Researcher: The target is an anti-sigma factor antagonist: MPENHVRRGAAEQTGHGAAEARRAPGGATVLPLRGDIDLLTVPALAERLDALTACPSPDLVLDLRPVDFIDCAGLGVLCRARNRTLARRGRLRLVADSPCFLRMLRVTGLSGVFEVHRQLPAACR

The starting antibody Fv, numbered sequentially along each chain, is: VH: QVQLVQSGAEVKKPGSSVKVSCKASGGTYSDLDISWVRQAPGQGLEYLGWIDADEDKTKYNEKFKGRVTITADKSTSTAYMELSSLRSEDTAVYYCARPDPDVVFDLSFYYWGQGTMVTVSS VL: DVVMTQSPLSLPVTLGQPASISCRSSQSLVNKNGNNLLYWFQQRPGQSPRRLIYKGWLRDSGVPDRFSGSGSGTDFTLKISRVEAEDVGVYYCMQEFKFPWTFGQGTKLEIK

Predicted complex (target, then binder):
């Protein structure tokens, strides 16, 4: 009769969440995110971002262009990473070009909170 | 590459007008958001005003509001600053400047034009 | 208008020595998001201004790390840890908190 498959979070099955971090020539750490950034995937991402922002003066670039969807829990983890970074005299930059994401930042009052680049900065390529 | 290229130097008589152009090129986006700043010889920087050509909005420093007009032509990606009723104290280098078009939200005065010398003398 | 006051206005420095430029605003430049809407510009002789620092302390791309910005609210400082010959020029602070945007008077940095 009914068949309910217990499914693990989308990030574990489809590669949602963070890809491999890399060090850019300018010294920044670049972390591509992909898939859905939501209540199900945020705990693993938050742990990753906490680790990447634990050093003195972290310099972190989050590439959101491969992200399909982000909700309030996702925005919350980005805000946490920003606050941790600033507390350690570092910086956080987002790379995003989706009109939908940029509009979400505007309507939630976050347009002045994040430094957003439409493409990777030259030093990060 | 993003560039701002301004029109050439001008020599004007008191009471006349000058119109300086600023052509924007490069970048990934066609937004045209231009500020104008001047610098009298040996002096500091003074802000004149701003245009957002996509929103058809202008804003002027009240010191110049009656004499300065800022316009734009989006089809040529060119902004214009016209200063009327010129006086000798308007002798200055006039600069255009814009934010980095690759950065979203409110990063101003990143790219600068080369400057246009306007000399007002009789 | 917000008044921006720089000191010193003239700064002779020996090559390799540090330099410090102060900028004070007539009102707080902190916005609702906790950002200081304060900029630093360098103008080398005969050139257009170049942005060095935004939001009080963030270095623009390509700006050497010997340049640093600090301060908050009304008191801001630009520091050069070791002055090089290419650093000669005039340095301006600017506020983008309350229209019209206003600049400090400039600080002329010279090598002694």
């Amino acid at each position: 009769m009914p068949e309910n498959h217990v499914r693990r979070g989308a990030a574990e099955q489809t590669g949602h969440g963070a890809a491999e971090a890399r060090r850019a020539p300018g010294g920044a750490t670049v972390l591509p995110l992909r898939g859905d950034i939501d209540l199900l995937t945020v705990p693993a991402l938050a742990e990753r971002l906490d680790a990447l922002t634990a050093c003195p003066s972290p310099d972190l670039v989050l590439d959101l262009r491969p992200v399909d969807f982000i909700d309030c829990a996702g925005l919350g983890v980005l805000c946490r990473a920003r606050n941790r970074t600033l507390a350690r005299r570092g910086r956080l930059r987002l790379v995003a070009d989706s009109p939908c994401f940029l509009r979400m930042l505007r309507v939630t009052g976050l347009s002045g909170v994040f430094e957003v680049h439409r493409q990777l900065p030259a030093a990060c390529r | 590459q993003v560039q701002l290229v301004q029109s050439g130097a001008e020599v004007k008589k008191p009471g006349s007008s000058v119109k300086v152009s600023c052509k924007a090129s490069g970048g990934t986006y066609s937004d045209l958001d231009i500020s104008w700043v001047r610098q009298a010889p040996g002096q500091g920087l003074e802000y004149l005003g701003w245009i957002d050509a996509d929103e058809d909005k202008t804003k002027y420093n009240e010191k110049f509001k009656g004499r300065v007009t800022i316009t734009a032509d989006k089809s040529t990606s060119t902004a214009y600053m016209e200063l009327s009723s010129l006086r000798s104290e308007d002798t200055a280098v006039y600069y255009c400047a814009r934010p980095d078009p690759d950065v979203v939200f409110d990063l101003s005065f990143y790219y600068w034009g080369q400057g246009t010398m306007v000399t007002v003398s009789s | 208008d917000v008044v921006m006051t720089q000191s010193p206005l003239s700064l002779p420095v020996t090559l390799g020595q540090p330099a410090s430029i102060s900028c004070r605003s007539s009102q707080s430049l902190v916005n609702k998001n906790g950002n200081n809407l304060l900029y630093w510009f360098q103008q080398r002789p005969g050139q257009s201004p170049r942005r060095l620092i935004y939001k009080g302390w963030l270095r623009d791309s390509g700006v050497p790390d010997r340049f640093s910005g600090s301060g908050s609210g009304t008191d801001f400082t630009l520091k050069i840890s070791r002055v090089e010959a290419e650093d000669v020029g005039v340095y301006y602070c600017m506020q983008e908190f309350k229209f019209p945007w206003t600049f400090g008077q400039g600080t002329k940095l010279e090598i002694k």

Modeller: Every structure and effect here comes from computed prediction, not measurement.

Researcher: The first step pairs V to D at VH position 104 with W to S at VL position 57. The valine rests against target L102, V116 and R118, with a backbone hydrogen bond to V116, and the tryptophan lies on target R89 and G90. Is this variant predicted to bind worse than the start?

Modeller: Yes, far worse, so neither replacement is kept. No reliable pose emerges. Burying a charge and removing a large ring could both be costly, but their effects cannot be separated.

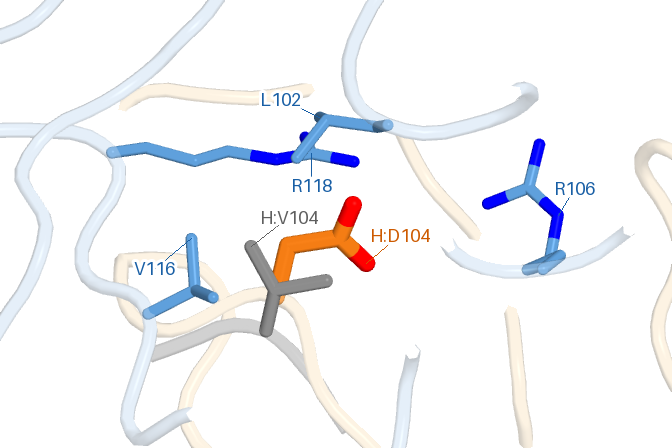
V to D at VH position 104, old side chain gray and new orange, with target L102, R106, V116 and R118 in blue. The close-ups each come from a single predicted structure, whose polar contacts are dashed; the text goes by what most predictions agree on, which may be fewer bonds.

Researcher: Next is W to Y at VL position 57 alone, at that same contact with target R89 and G90. Is modelled binding tighter, looser or the same?

Modeller: Tighter, and this becomes the best design so far. Tyrosine keeps both contacts and adds a hydrogen bond to the backbone of target G90, which probably explains the gain.

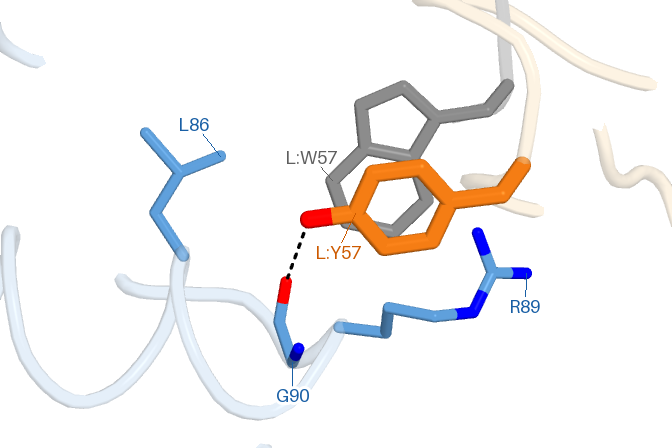
W to Y at VL position 57, with target L86, R89 and G90.

Researcher: VH D31 has no stable contact with the target. Does D to Y at position 31 enhance predicted binding?

Modeller: No, it is essentially unaltered, and aspartate stays. The ring reaches target R118, but that extra contact apparently adds little.

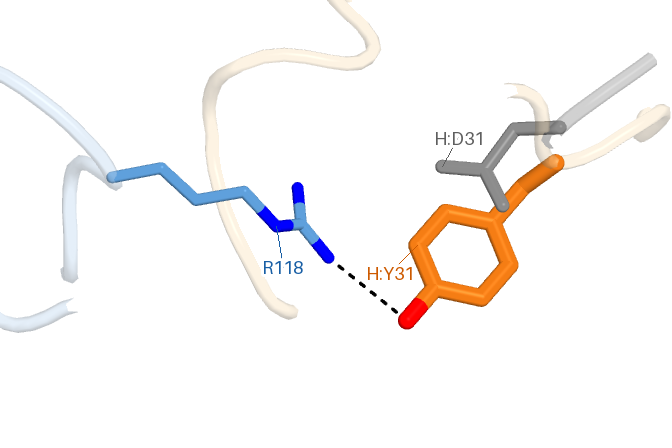
D to Y at VH position 31, with target R118.

Researcher: Now VH takes D to T at position 102 and V to Q at position 104. D102 pairs its backbone with that of target R118, and touches and hydrogen-bonds to target Q119. V104 sits against target L102, V116 and R118. What happens to expected affinity?

Modeller: It drops sharply, and both are discarded. The backbone bonds survive, but VH T102 loses target Q119. VH Q104 keeps the valine's neighbours and adds a hydrogen bond to target R118, while VL Y54 gains one to target R91. A polar amide may suit the greasy patch poorly, though this step isolates neither replacement.

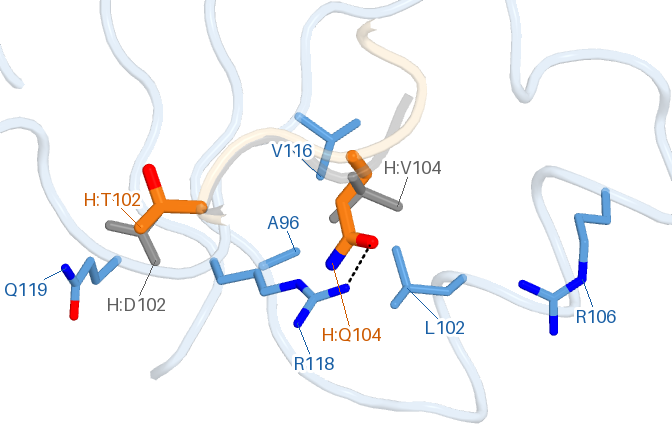
D to T at VH position 102 and V to Q at VH position 104, with target L102, V116, R118 and Q119.

Researcher: VL L58 leans on target R91. Does L to V at position 58 improve predicted binding?

Modeller: No, it makes it much worse, so leucine stays. Valine still touches target R91, and VL Y54 gains a hydrogen bond to that arginine, but VL R59 loses its backbone bond to it. The shorter, beta-branched side chain may hold the loop less favorably.

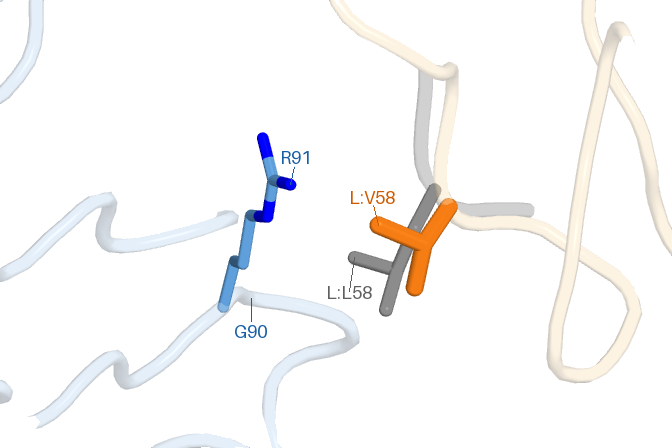
L to V at VL position 58, with target G90 and R91.

Researcher: Take D to E at VH position 102, where aspartate bonds to target Q119 and the R118 backbone. Is computed binding worse than for the best design so far?

Modeller: No, it is equivalent, and aspartate is retained. Glutamate keeps the backbone bond and gives up target Q119, suggesting that contact is dispensable.

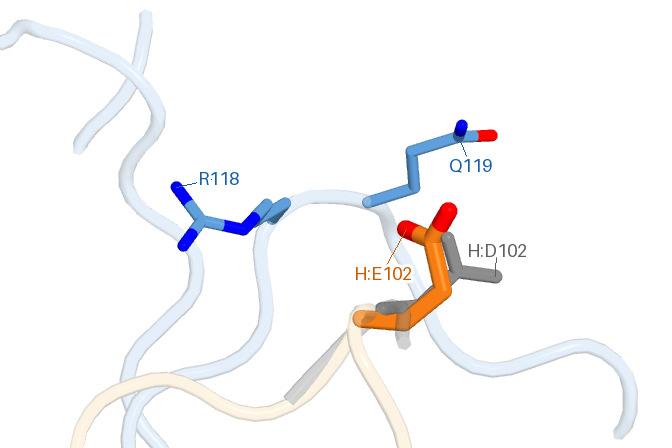
D to E at VH position 102, with target R118 and Q119.

Researcher: And D to S at VH position 102, starting from those same contacts: is the prediction tighter, looser or the same?

Modeller: The same, so nothing is carried forward. Serine also holds only the backbone bond to target R118. The main chain seems to do the work here, which points to VH Q104 as the likelier problem in the earlier pair.

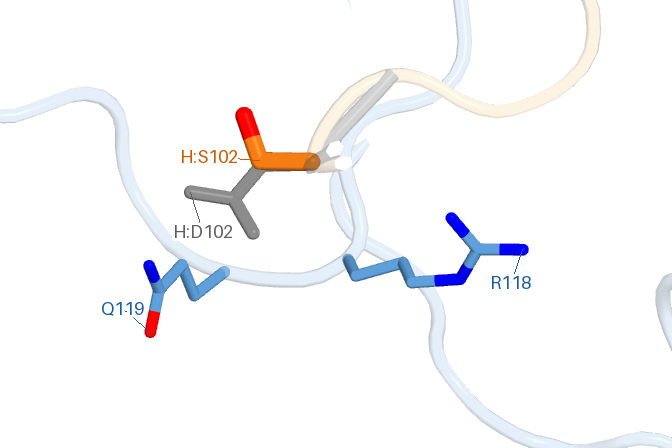
D to S at VH position 102, with target R118 and Q119.

Researcher: Back at VH D31, which lacks a lasting target partner, does D to N at position 31 enhance modelled binding?

Modeller: No, it is about level, and the replacement is left out. Asparagine finds no partner either, so the charge appears to matter little in this design.

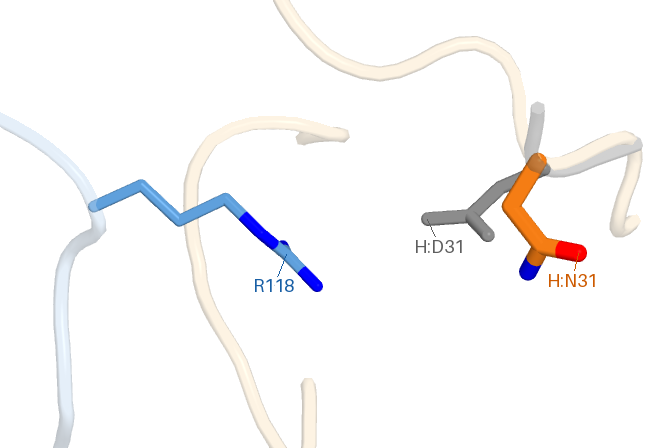
D to N at VH position 31, with target R118.

Researcher: VL R59 hydrogen-bonds through its backbone to target R91. What does R to Y at position 59 do to predicted affinity?

Modeller: It lowers it greatly, so arginine stays. Tyrosine only grazes target R89 and R91, and the binder shifts. VL Y57 gains a hydrogen bond to target R82, but VL N33 loses its bonds to target R82 and G112, and VL Y54 no longer rests on target E115. Although the original bond uses the backbone, the side chain probably helps position this loop, CDR-L2.

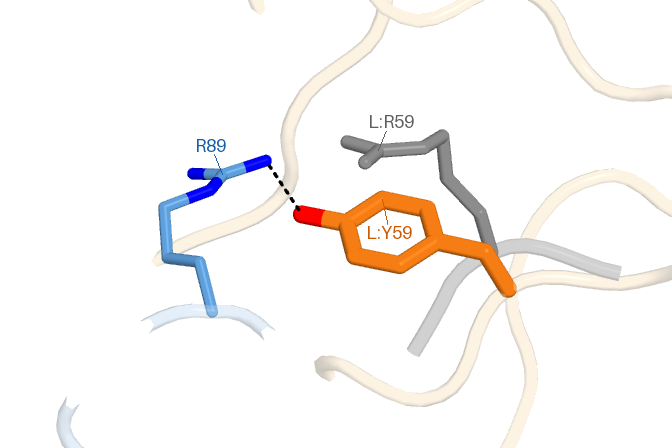
R to Y at VL position 59, with target R89 and the old binder overlaid on the new pose.

Researcher: VH L107, in CDR-H3, makes no consistent target contact. Does L to K at position 107 improve computed binding?

Modeller: Yes, and it joins the best design so far. Lysine makes no consistent contact either. VL Y54 gains a hydrogen bond to target R91, but that also appears in two much poorer variants, so the contacts do not explain the gain.

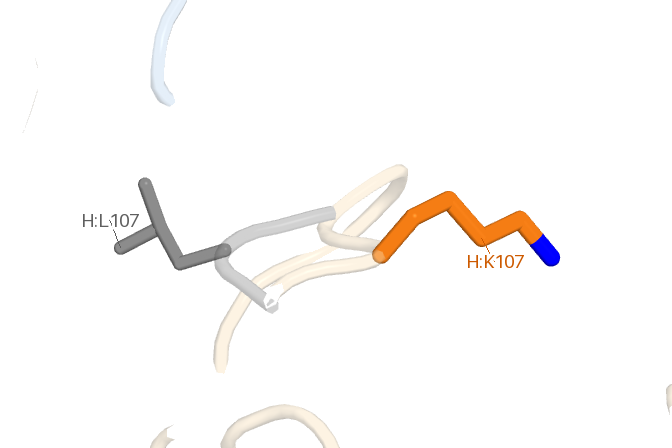
L to K at VH position 107, with the old binder overlaid on the new pose.

Researcher: VH Y29 lies against target R118. Is Y to F at position 29 expected to bind worse?

Modeller: No, about equally, and tyrosine remains. Phenylalanine has no stable contact, and a salt bridge that VH D31 makes to target R118 in the best design so far also disappears. Neither interaction seems essential.

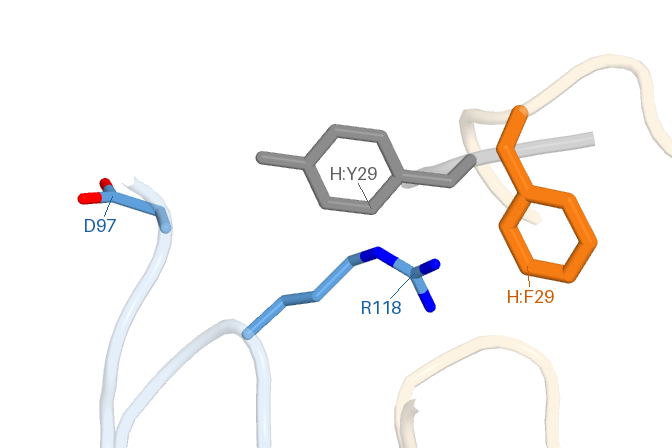
Y to F at VH position 29, with target D97 and R118.

Researcher: This step combines F to I at VH position 109 with V to L at VL position 30. Neither old residue steadily touches the target. Is predicted binding tighter, looser or the same?

Modeller: Tighter, and both are carried forward. Neither new residue engages the target, but VH F105 now reaches target L102. An indirect adjustment of the loops is plausible, with no way to credit either replacement alone.

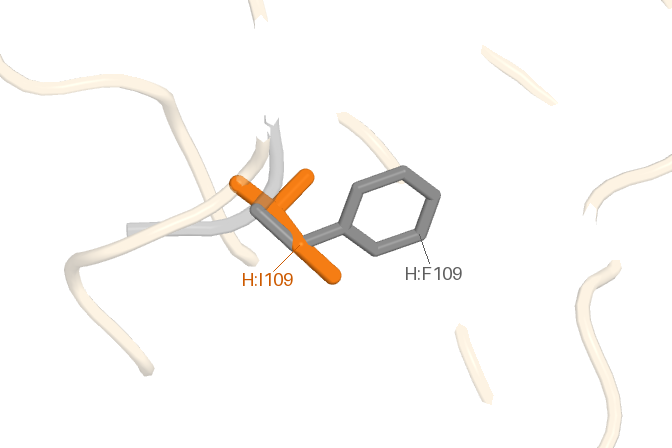
F to I at VH position 109.

Researcher: In VL, take N to D at position 35 and F to L at position 97. N35 just brushes target R82, L86 and G112, and F97 has no regular contact. Does the pair enhance modelled binding?

Modeller: No, it is roughly unaltered, and neither is kept. VL D35 forms a salt bridge with target R82, VL L97 stays out of contact, and VH F105 loses touch with target V116. The gain and loss may cancel.

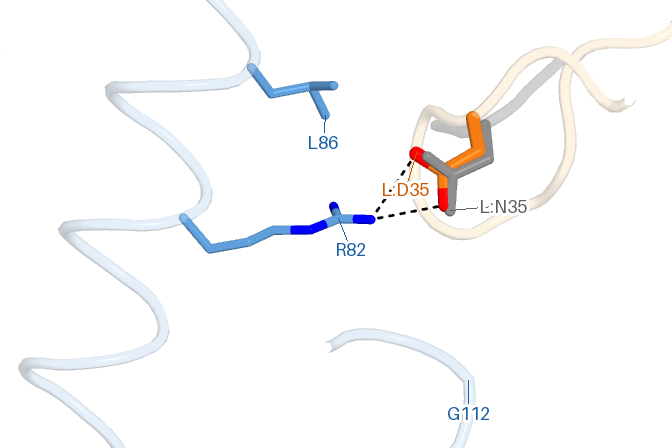
N to D at VL position 35, with target R82, L86 and G112.

Researcher: Next, Y to F at VH position 29 comes with Y to W at VL position 57. The first tyrosine touches target R118; the second covers target R89 and G90 and bonds to the G90 backbone. What does this do to expected affinity?

Modeller: It lowers it, so both tyrosines stay. VH F29 loses its contact, and VL W57 keeps the packing without the hydrogen bond. Backbone bonds from VL R59 to target R91 and VL G69 to target R89 also go. Given the earlier single replacements, tryptophan is the likelier cause.

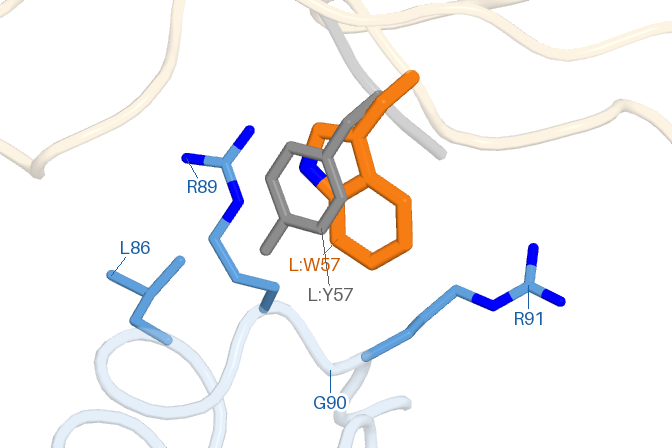
Y to W at VL position 57, with target L86, R89, G90 and R91.

Researcher: In VL, G to Y at position 34 accompanies Y to W at position 57. G34 skims target L86, and Y57 holds target R89 and G90 as before. Does this improve predicted binding?

Modeller: No, it makes it worse, and both are dropped. VL Y34 finds no stable contact, and VL W57 again packs without bonding to target G90. That missing bond fits the decline, though position 34 may contribute.

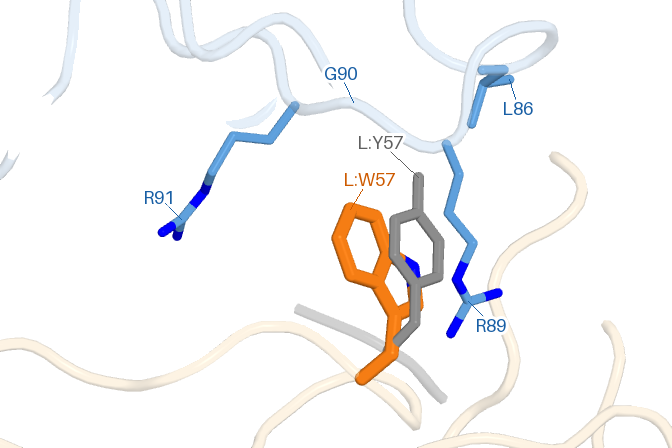
Y to W at VL position 57, beside target L86, R89, G90 and R91.

Researcher: Which design is best overall?

Modeller: The one with VH K107 and I109 and VL L30 and Y57, predicted to bind far better than the start, with a confidently modelled interface: VH: QVQLVQSGAEVKKPGSSVKVSCKASGGTYSDLDISWVRQAPGQGLEYLGWIDADEDKTKYNEKFKGRVTITADKSTSTAYMELSSLRSEDTAVYYCARPDPDVVFDKSIYYWGQGTMVTVSS VL: DVVMTQSPLSLPVTLGQPASISCRSSQSLLNKNGNNLLYWFQQRPGQSPRRLIYKGYLRDSGVPDRFSGSGSGTDFTLKISRVEAEDVGVYYCMQEFKFPWTFGQGTKLEIK

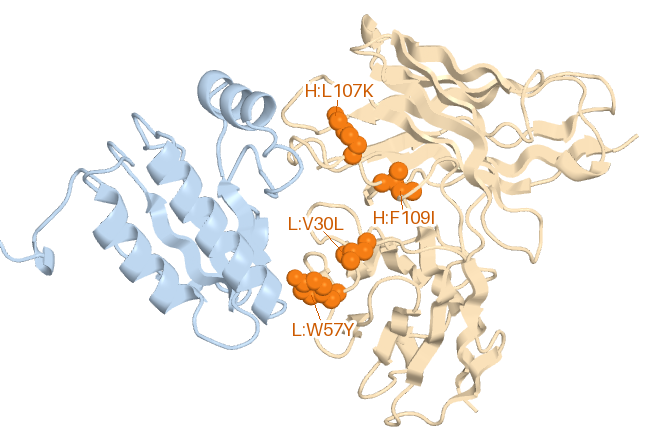
The final complex, target pale blue and binder pale orange, with side chains that differ from the start as orange spheres.

Researcher: What does this target want from a binder?

Modeller: The predictions favor two main contact regions. In the first, CDR-H3 makes backbone bonds to target V116 and R118, with a compact hydrophobic valine at VH 104 and an aromatic ring at VH 105 covering the patch around target L102 and V116. VH 102 accepts aspartate, glutamate or serine.

In the second, CDR-L2 lies along target R89 to R91. It favors tyrosine at VL 57 for packing plus a hydrogen bond, leucine at 58 and arginine at 59, with nearby VL N33, Y54 and G69 adding hydrogen bonds. Away from direct contact, the predictions favor VH K107, and VH I109 together with VL L30.

They argue against valine at VL 58, tyrosine at VL 59, tryptophan at VL 57 and probably polar residues at VH 104, although those appear only in pairs. An added contact, such as a ring at VH 31 or a salt bridge from VL 35, does not necessarily raise predicted affinity.